Biochemist: What surface does this minibinder cover on its target, the SsrA-binding protein from Vibrio? These are the sequences.

Target: MKAIAKNRKASFEYHLKDRLEAGVCLEGWEVKALREGKINVTESYVFEKGGEMFVSNLRIEPLSMASTHVKADPLRIKKLLLNRKEIAKIVGDINKQGMTCVLTSVYWKNGKVKVEFALAKGKNNFDKRESLKKKSQDMEQKRNLKVR

Starting binder: MSERELEELNRLHRAFLRAKRPKSPQAFHAGGLALMREAGFLPPPPAGARARRSRDEREAERLARRFLRRVRRRR

Structure prediction before any mutation:
Amino acid sequence: MKAIAKNRKASFEYHLKDRLEAGVCLEGWEVKALREGKINVTESYVFEKGGEMFVSNLRIEPLSMASTHVKADPLRIKKLLLNRKEIAKIVGDINKQGMTCVLTSVYWKNGKVKVEFALAKGKNNFDKRESLKKKSQDMEQKRNLKVR
Amino acid sequence: MSERELEELNRLHRAFLRAKRPKSPQAFHAGGLALMREAGFLPPPPAGARARRSRDEREAERLARRFLRRVRRRR
């Protein structure tokens, strides 16, 4: 397993619960671009439509040679490959728990591109207060030597 | 999802990102989902889930609704 990209912001913004692995339907130019690390997973998100799972805003930049002969959309919505039982569970959690899905990483596994995503719940007002308290503590630690 | 639906959704996403880019990852995610719901690609959330929405999620819904009003005015 070889990492391509990680969504480092996901755990700061969300309570991440269940993690799942999925395949992803990529065009040839996208696979070539990923071998050179031309990907940005920041602000990508996963959704369900019609019994299928997709990822939006998974930015893959075409290699310069590929862009000459290929109509490449770096931000095209990409289909994720999961079995039907997995999708049904995700849909249930989204609808009943108010959860959403965030992409956490992209990697090579057995010569294929895989993604990991997580069922996630946005941080509430209490969690935001705890985040602000931790930020204040960090600032006070920086000033610790000079304040009473 | 059909090829036509996917092309329409891609077009809306690109236009939304160009016109309004939320400042936080959580707001951006909520905005994308709100866009899909308001455009009819996703069903509305259950009533209980609506009550649990954060301030950022409610703002994202307002922005998506406003954006789609502008786009649909040309139809």
């Amino acid at each position: 397993m070889k990492a391509i990209a990680k969504n480092r912001k996901a755990s700061f913004e969300y309570h991440l619960k269940d993690r799942l692995e999925a395949g992803v339907c990529l065009e040839g130019w996208e696979v070539k671009a990923l071998r050179e690390g031309k990907i940005n997973v920041t602000e990508s998100y996963v959704f369900e439509k019609g019994g299928e799972m997709f990822v939006s805003n998974l930015r893959i930049e075409p290699l310069s040679m590929a862009s000459t002969h290929v109509k490449a959309d770096p931000l095209r919505i990409k289909k994720l490959l999961l079995n039907r039982k997995e999708i049904a569970k995700i849909v249930g959690d989204i609808n009943k728990q108010g959860m959403t899905c965030v992409l956490t990483s992209v990697y090579w596994k057995n010569g294929k591109v895989k993604v990991e995503f997580a069922l996630a719940k946005g941080k509430n007002n209490f969690d935001k207060r705890e985040s602000l308290k931790k930020k204040s503590q960090d600032m006070e630690q920086k000033r610790n030597l000079k304040v009473r | 999802m059909s090829e036509r639906e996917l092309e329409e959704l891609n077009r809306l996403h690109r236009a939304f990102l160009r016109a309004k880019r939320p400042k936080s990852p959580q707001a951006f995610h909520a905005g994308g989902l709100a866009l899909m719901r308001e455009a009819g690609f996703l069903p509305p959330p259950p009533a209980g889930a609506r009550a649990r929405r954060s301030r950022d999620e409610r703002e994202a819904e307002r922005l998506a609704r406003r954006f789609l009003r502008r786009v649909r005015r040309r139809r």

Structural biologist: It covers strands bearing the target's Y14, Y45, F47 and F54, plus neighbouring loops and helices with charged residues such as E13, E43 and D73. Every structure and outcome here is computed, with no binding measured.

Biochemist: The first trial is E5→D + R21→E in the binder. E5 grazes the target's K49, and R21 forms a salt bridge with its E43.

Structural biologist: Predicted affinity decreases, and the model cannot place the variant reliably. Glutamate facing E43 would turn attraction into repulsion, though E5→D may contribute.

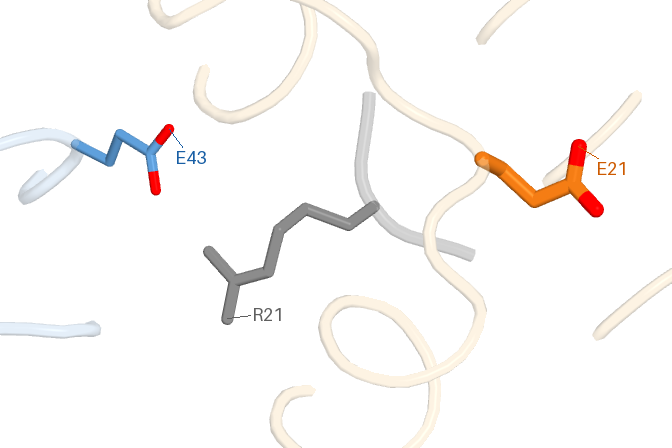
R21→E beside the target's E43, with old side chains gray, new ones orange and target residues blue. Only one of the repeated predictions is pictured each time, with dashes for its possible hydrogen bonds; only those that persist from model to model count as bonds in the text.

Biochemist: What about L17→F + G32→D? L17 brushes the target's N57, and G32 its Y45.

Structural biologist: The pair is predicted to be deleterious, with no dependable pose. A larger ring or a charge against Y45 could fit poorly, but I can't separate them.

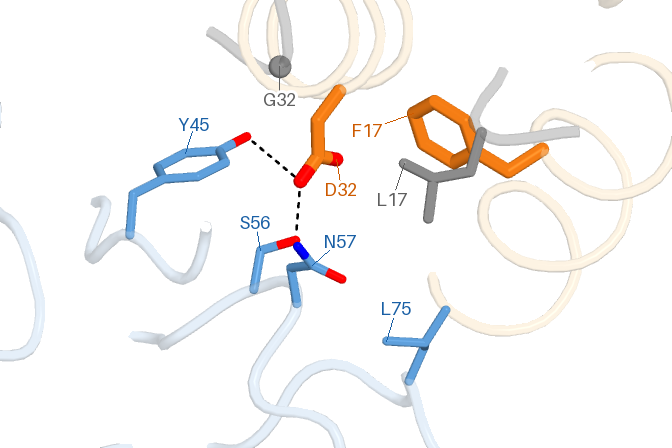
L17→F + G32→D near the target's Y45, S56, N57 and L75.

Biochemist: And E5→M + P25→G? E5 skims the target's K49, while P25 rests on its E13.

Structural biologist: Computed binding goes down, and the placement is uncertain. Glycine offers no side chain for packing and may loosen the binder's second helix, though neither swap is isolated.

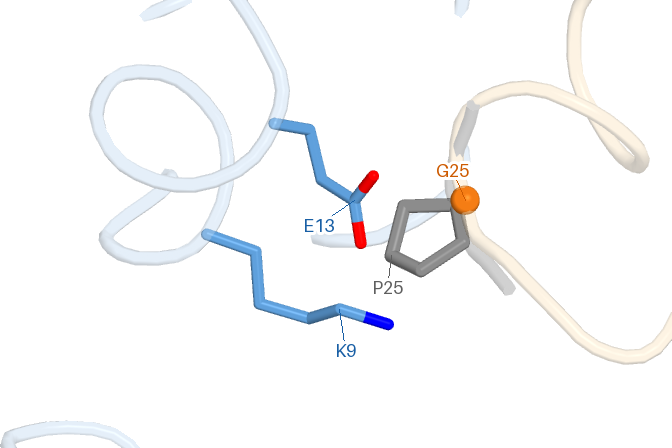
P25→G beside the target's K9 and E13.

Biochemist: The binder's Q26 hydrogen-bonds to the backbone of the target's E13 and packs against Y14 and G122. How does Q26→Y fare?

Structural biologist: It is far less likely to bind, by the model. No convincing complex emerges, so I can only infer that a broad, rigid ring is hard to accommodate there.

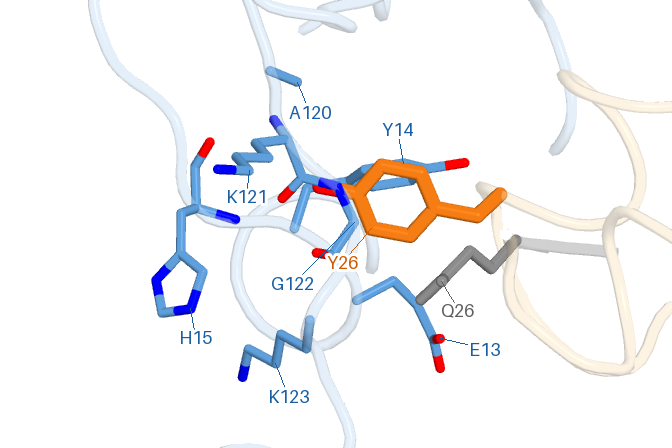
Q26→Y among the target's E13, Y14, G122 and K123.

Biochemist: L42→N changes a binder loop residue that only lightly meets the target's F47 and E48.

Structural biologist: It is predicted to be severely damaging, leaving the pose unresolved. Such light contact hardly explains that; perhaps leucine's hydrophobic bulk helps hold the loop in shape.

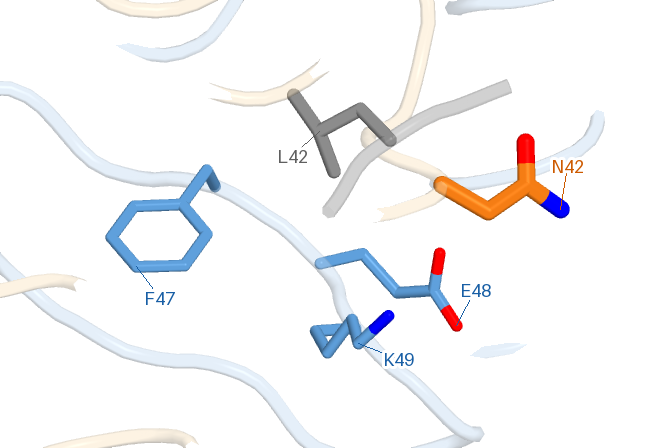
L42→N near the target's F47, E48 and K49.

Biochemist: Back to Q26, against the target's E13, Y14 and G122. What does Q26→R do?

Structural biologist: It is predicted to be neutral, so the parent sequence, our best so far, stays. Arginine keeps those contacts, adding a salt bridge to E13 and a hydrogen bond to the target's K123 backbone. Repulsion from the target's nearby K128 may offset the gains.

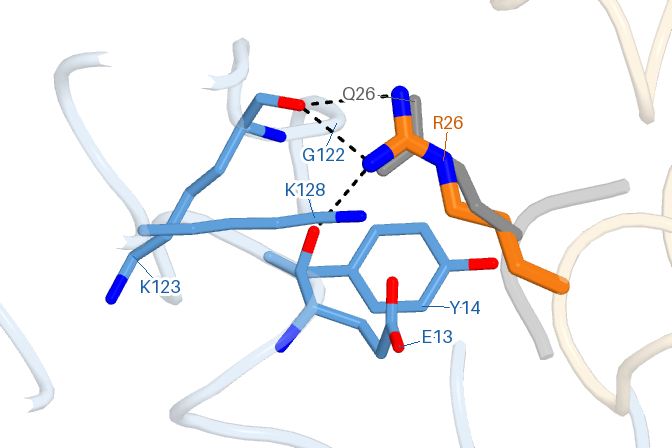
Q26→R with the target's E13, Y14, G122, K123 and K128.

Biochemist: Next is H29→M. The binder's histidine hydrogen-bonds to the target's Y14, T100 and C101 backbone, and packs on Y45, T100 and V102.

Structural biologist: The swap is predicted to be tolerated, with no real change, and isn't kept. Methionine gives up the hydrogen bonds but lies against Y14, Y45, T100 and V102, suggesting that filling this space can compensate.

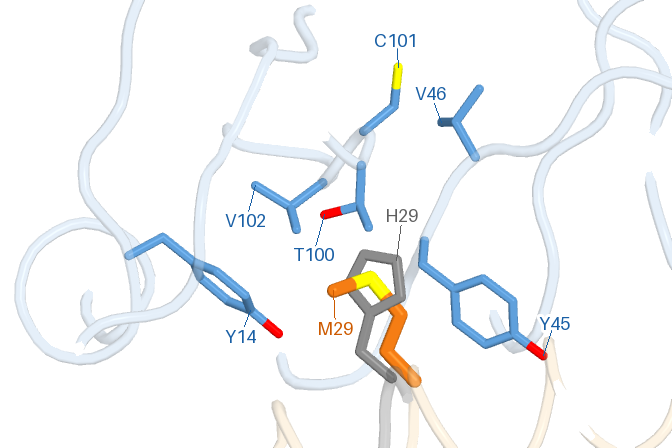
H29→M among the target's Y14, Y45, T100 and V102.

Biochemist: Then Q26→E + D56→K? Q26 still meets the target's E13, Y14 and G122; the binder's D56 has no persistent target contact.

Structural biologist: Predicted affinity decreases sharply, without a trustworthy pose. Glutamate could be repelled by E13, although the charge reversal in the binder's third helix might also matter.

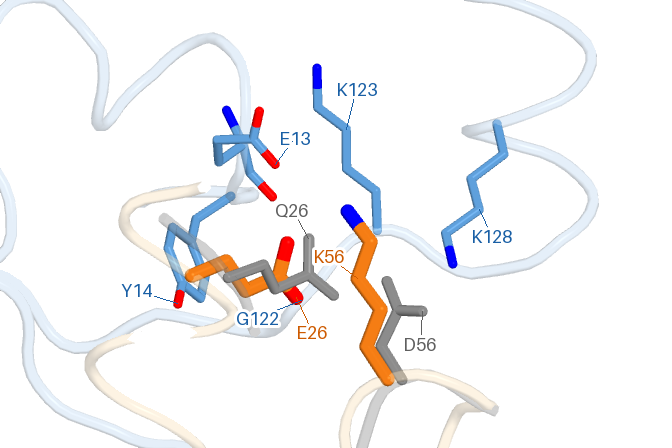
Q26→E + D56→K, with the target's E13, Y14, K123 and K128.

Biochemist: R21→Y + L42→F alters the binder's salt bridge to E43 and its glancing contact with F47 and E48.

Structural biologist: Computed binding goes down steeply, and the model settles on no clear arrangement. Tyrosine cannot replace the positive charge, and phenylalanine may crowd the loop. Either could be responsible.

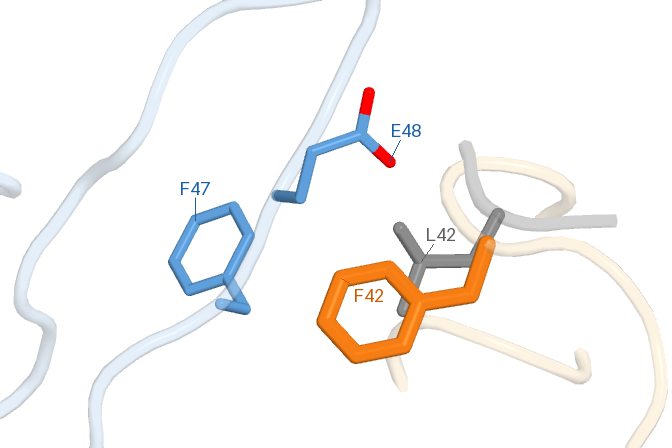
L42→F beside the target's F47 and E48.

Biochemist: How about L9→M + P25→L? L9 leans on the target's I77, and P25 on its E13.

Structural biologist: This pair is predicted to be beneficial and becomes the parent sequence. M9 keeps the I77 contact, while L25 reaches the target's K9 and Y14 as well as E13. Leucine plausibly covers more of their nonpolar portions, but the credit belongs to the pair.

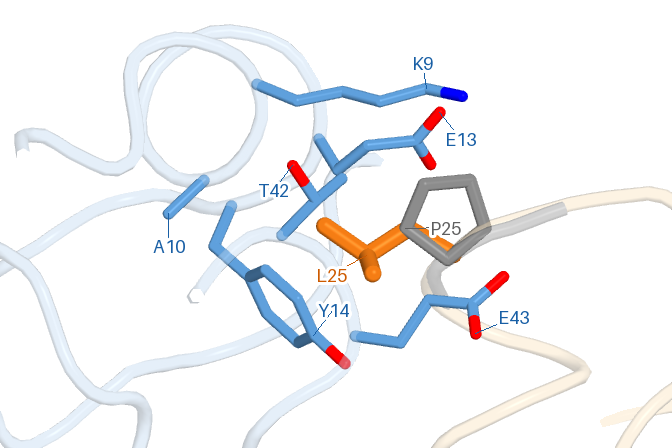
P25→L with the target's K9, E13 and Y14.

Biochemist: From there, L25→R + F41→D. L25 touches the target's K9, E13 and Y14. F41 packs on its F47 and K49, with a backbone hydrogen bond to K49.

Structural biologist: The combination is predicted to be strongly deleterious, and its pose is unreliable. Both swaps put charges where hydrophobic side chains were packing, which probably costs more than any new charge pairing returns.

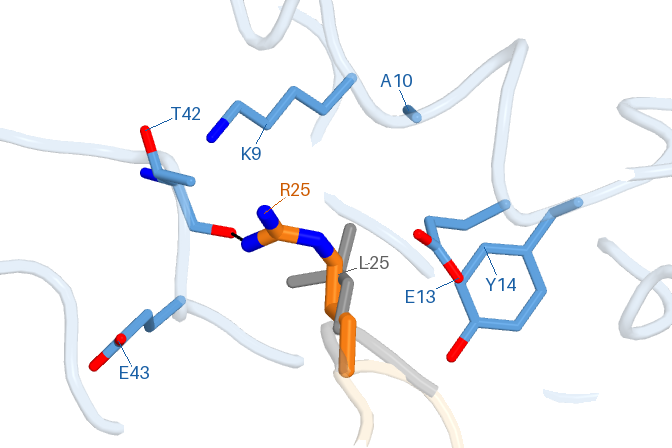
L25→R near the target's K9, E13 and Y14.

Biochemist: What does Q26→R do in this parent sequence? Here glutamine hydrogen-bonds to both the side chain and backbone of the target's E13, and packs on E13, Y14 and G122.

Structural biologist: This time predicted affinity decreases. Arginine retains Y14 and G122 and bonds to the K123 backbone, but misses E13. The same swap was neutral earlier, so its effect seems to depend on the surrounding binder residues.

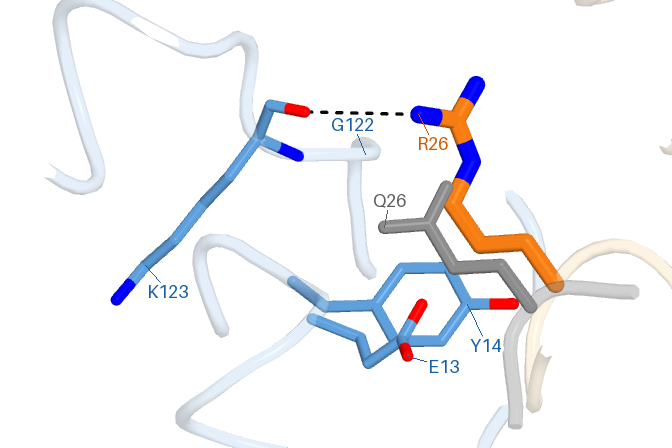
Q26→R beside the target's E13, Y14, G122 and K123.

Biochemist: L33→Y is in the binder's second helix, where leucine sits against the target's Y45.

Structural biologist: It is predicted to be highly advantageous, and joins the parent sequence. Tyrosine keeps Y45, adds packing on the target's T100, and hydrogen-bonds to its backbone at V46 and C101. The ring likely fills the space while delivering a hydroxyl to backbone groups that leucine cannot bond with.

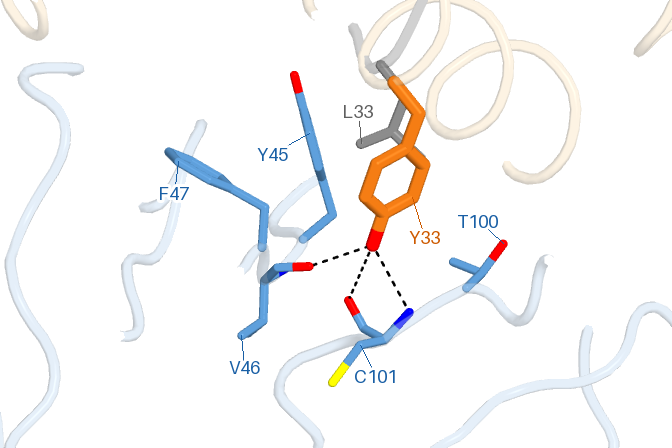
L33→Y among the target's Y45, V46, T100 and C101.

Biochemist: And F28→W? The binder's phenylalanine lies against the target's E43 and N57.

Structural biologist: That variant is much less likely to bind, by the model. Tryptophan packs on E43 and bonds to its backbone, but loses N57, while the binder's H29 loses its own bond to that backbone. The larger ring may disturb the local fit.

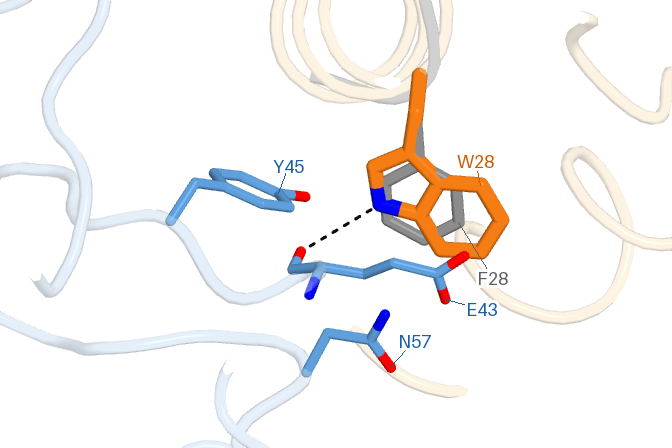
F28→W with the target's E43, Y45 and N57.

Biochemist: What of F28→V + F41→L? F28 meets the target's E43 and N57, and F41 its F47 and K49.

Structural biologist: Computed binding goes down a long way. V28 reaches only E43, and L41 scarcely meets K49, losing F47 and the backbone bond. Both smaller side chains probably leave gaps, though their shares are unknown.

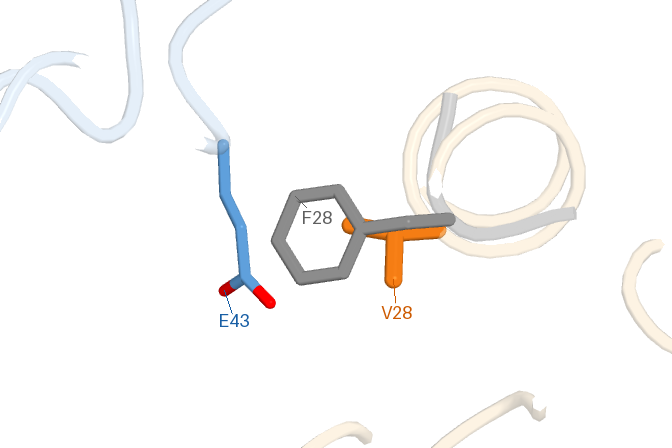
F28→V beside the target's E43.

Biochemist: Now Q26→I. Glutamine currently hydrogen-bonds to the target's E13 and the K123 backbone, and packs on Y14 and G122.

Structural biologist: Predicted affinity holds about level, so Q26 stays. Isoleucine retains only the packing, while a salt bridge appears between the binder's E7 and the target's K71. The hydrogen bonds seem dispensable here, so losing them doesn't fully explain arginine's setback.

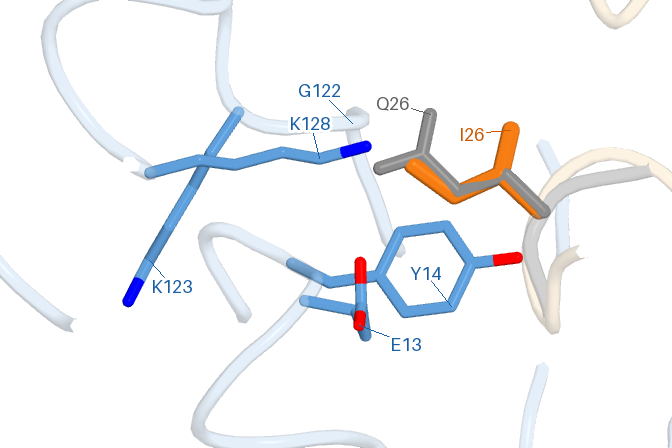
Q26→I near the target's E13, Y14, G122 and K123.

Biochemist: Y33→R replaces the ring that packs on the target's Y45 and T100 and bonds to the V46 and C101 backbone.

Structural biologist: It is predicted to be very damaging. Arginine still touches Y45 and hydrogen-bonds to T100, but both backbone bonds disappear. As with leucine, it seems to lack tyrosine's combination of a flat ring and a well-placed hydroxyl.

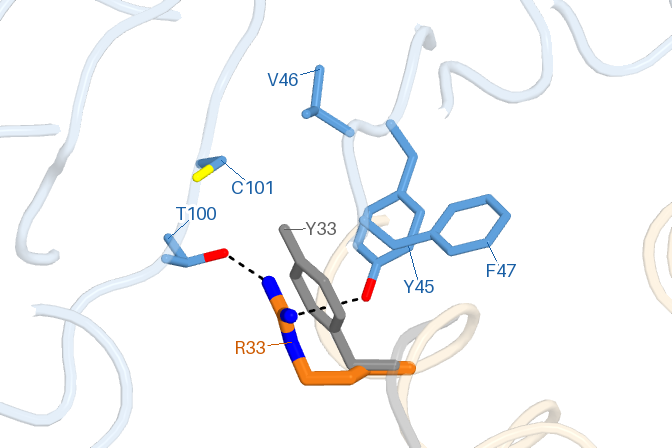
Y33→R with the target's Y45, V46, T100 and C101.

Biochemist: How does H13→L + F41→L fare? H13 rests on the target's Y45; F41 packs on its F47 and K49 and bonds to K49 through the backbone.

Structural biologist: Predicted affinity decreases substantially. L13 keeps Y45, and L41 keeps the backbone bond but loses the packing. Both trials containing F41→L fare badly, which points toward the missing ring, though that swap never appears alone.

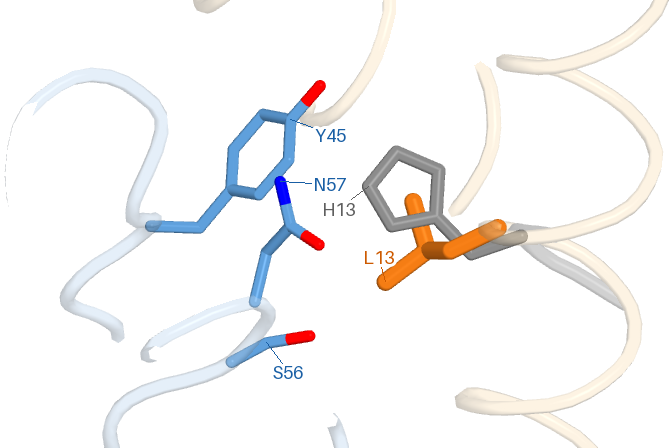
H13→L beside the target's Y45, S56 and N57.

Biochemist: And L6→W, where the binder's leucine nestles against the target's F54 and I77?

Structural biologist: The swap is predicted to be markedly deleterious. Tryptophan keeps both contacts and adds the target's F47, but the binder's N10 loses its hydrogen bond to D73. The extra bulk may displace the first helix, so more contact need not mean a better fit.

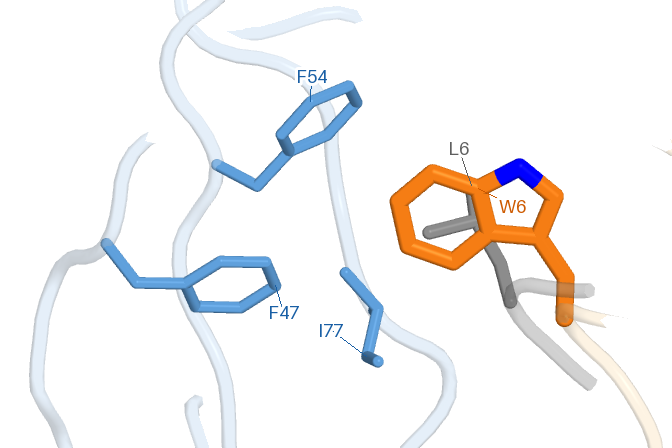
L6→W among the target's F47, F54 and I77.

Biochemist: Which design comes out best overall?

Structural biologist: The one carrying L9→M + P25→L + L33→Y. Its interface is confidently modelled, and its predicted binding is far better than the start's.

Final binder: MSERELEEMNRLHRAFLRAKRPKSLQAFHAGGYALMREAGFLPPPPAGARARRSRDEREAERLARRFLRRVRRRR

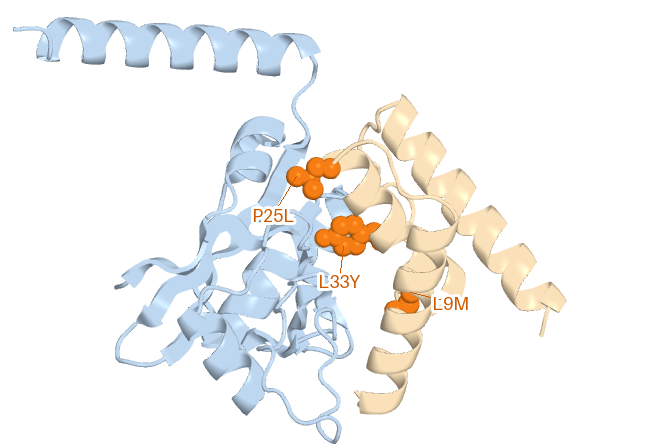
The whole final complex, with the target pale blue, the binder pale orange and the changed side chains as orange spheres.

Biochemist: So what does this target want from a binder?

Structural biologist: Most clearly, the predictions favor tyrosine at binder position 33, packing on the target's Y45 and T100 while bonding to its backbone. Around it they favor phenylalanine at 28 against E43 and N57, and leucine at 6 against F54 and I77 and at 42 beside F47. Evidence from paired swaps supports leucine at 25 with methionine at 9, phenylalanine at 41 against F47 and K49, and a positive charge at 21 facing E43.

There is some latitude at binder position 29, for histidine or methionine, and at 26, for glutamine or isoleucine. The predictions argue against tryptophan at 6 or 28, tyrosine at 26, arginine at 33 and asparagine at 42. More tentatively, they discourage shrinking the phenylalanines, putting charges at 25 and 41, or placing acidic side chains opposite the target's E13 and E43.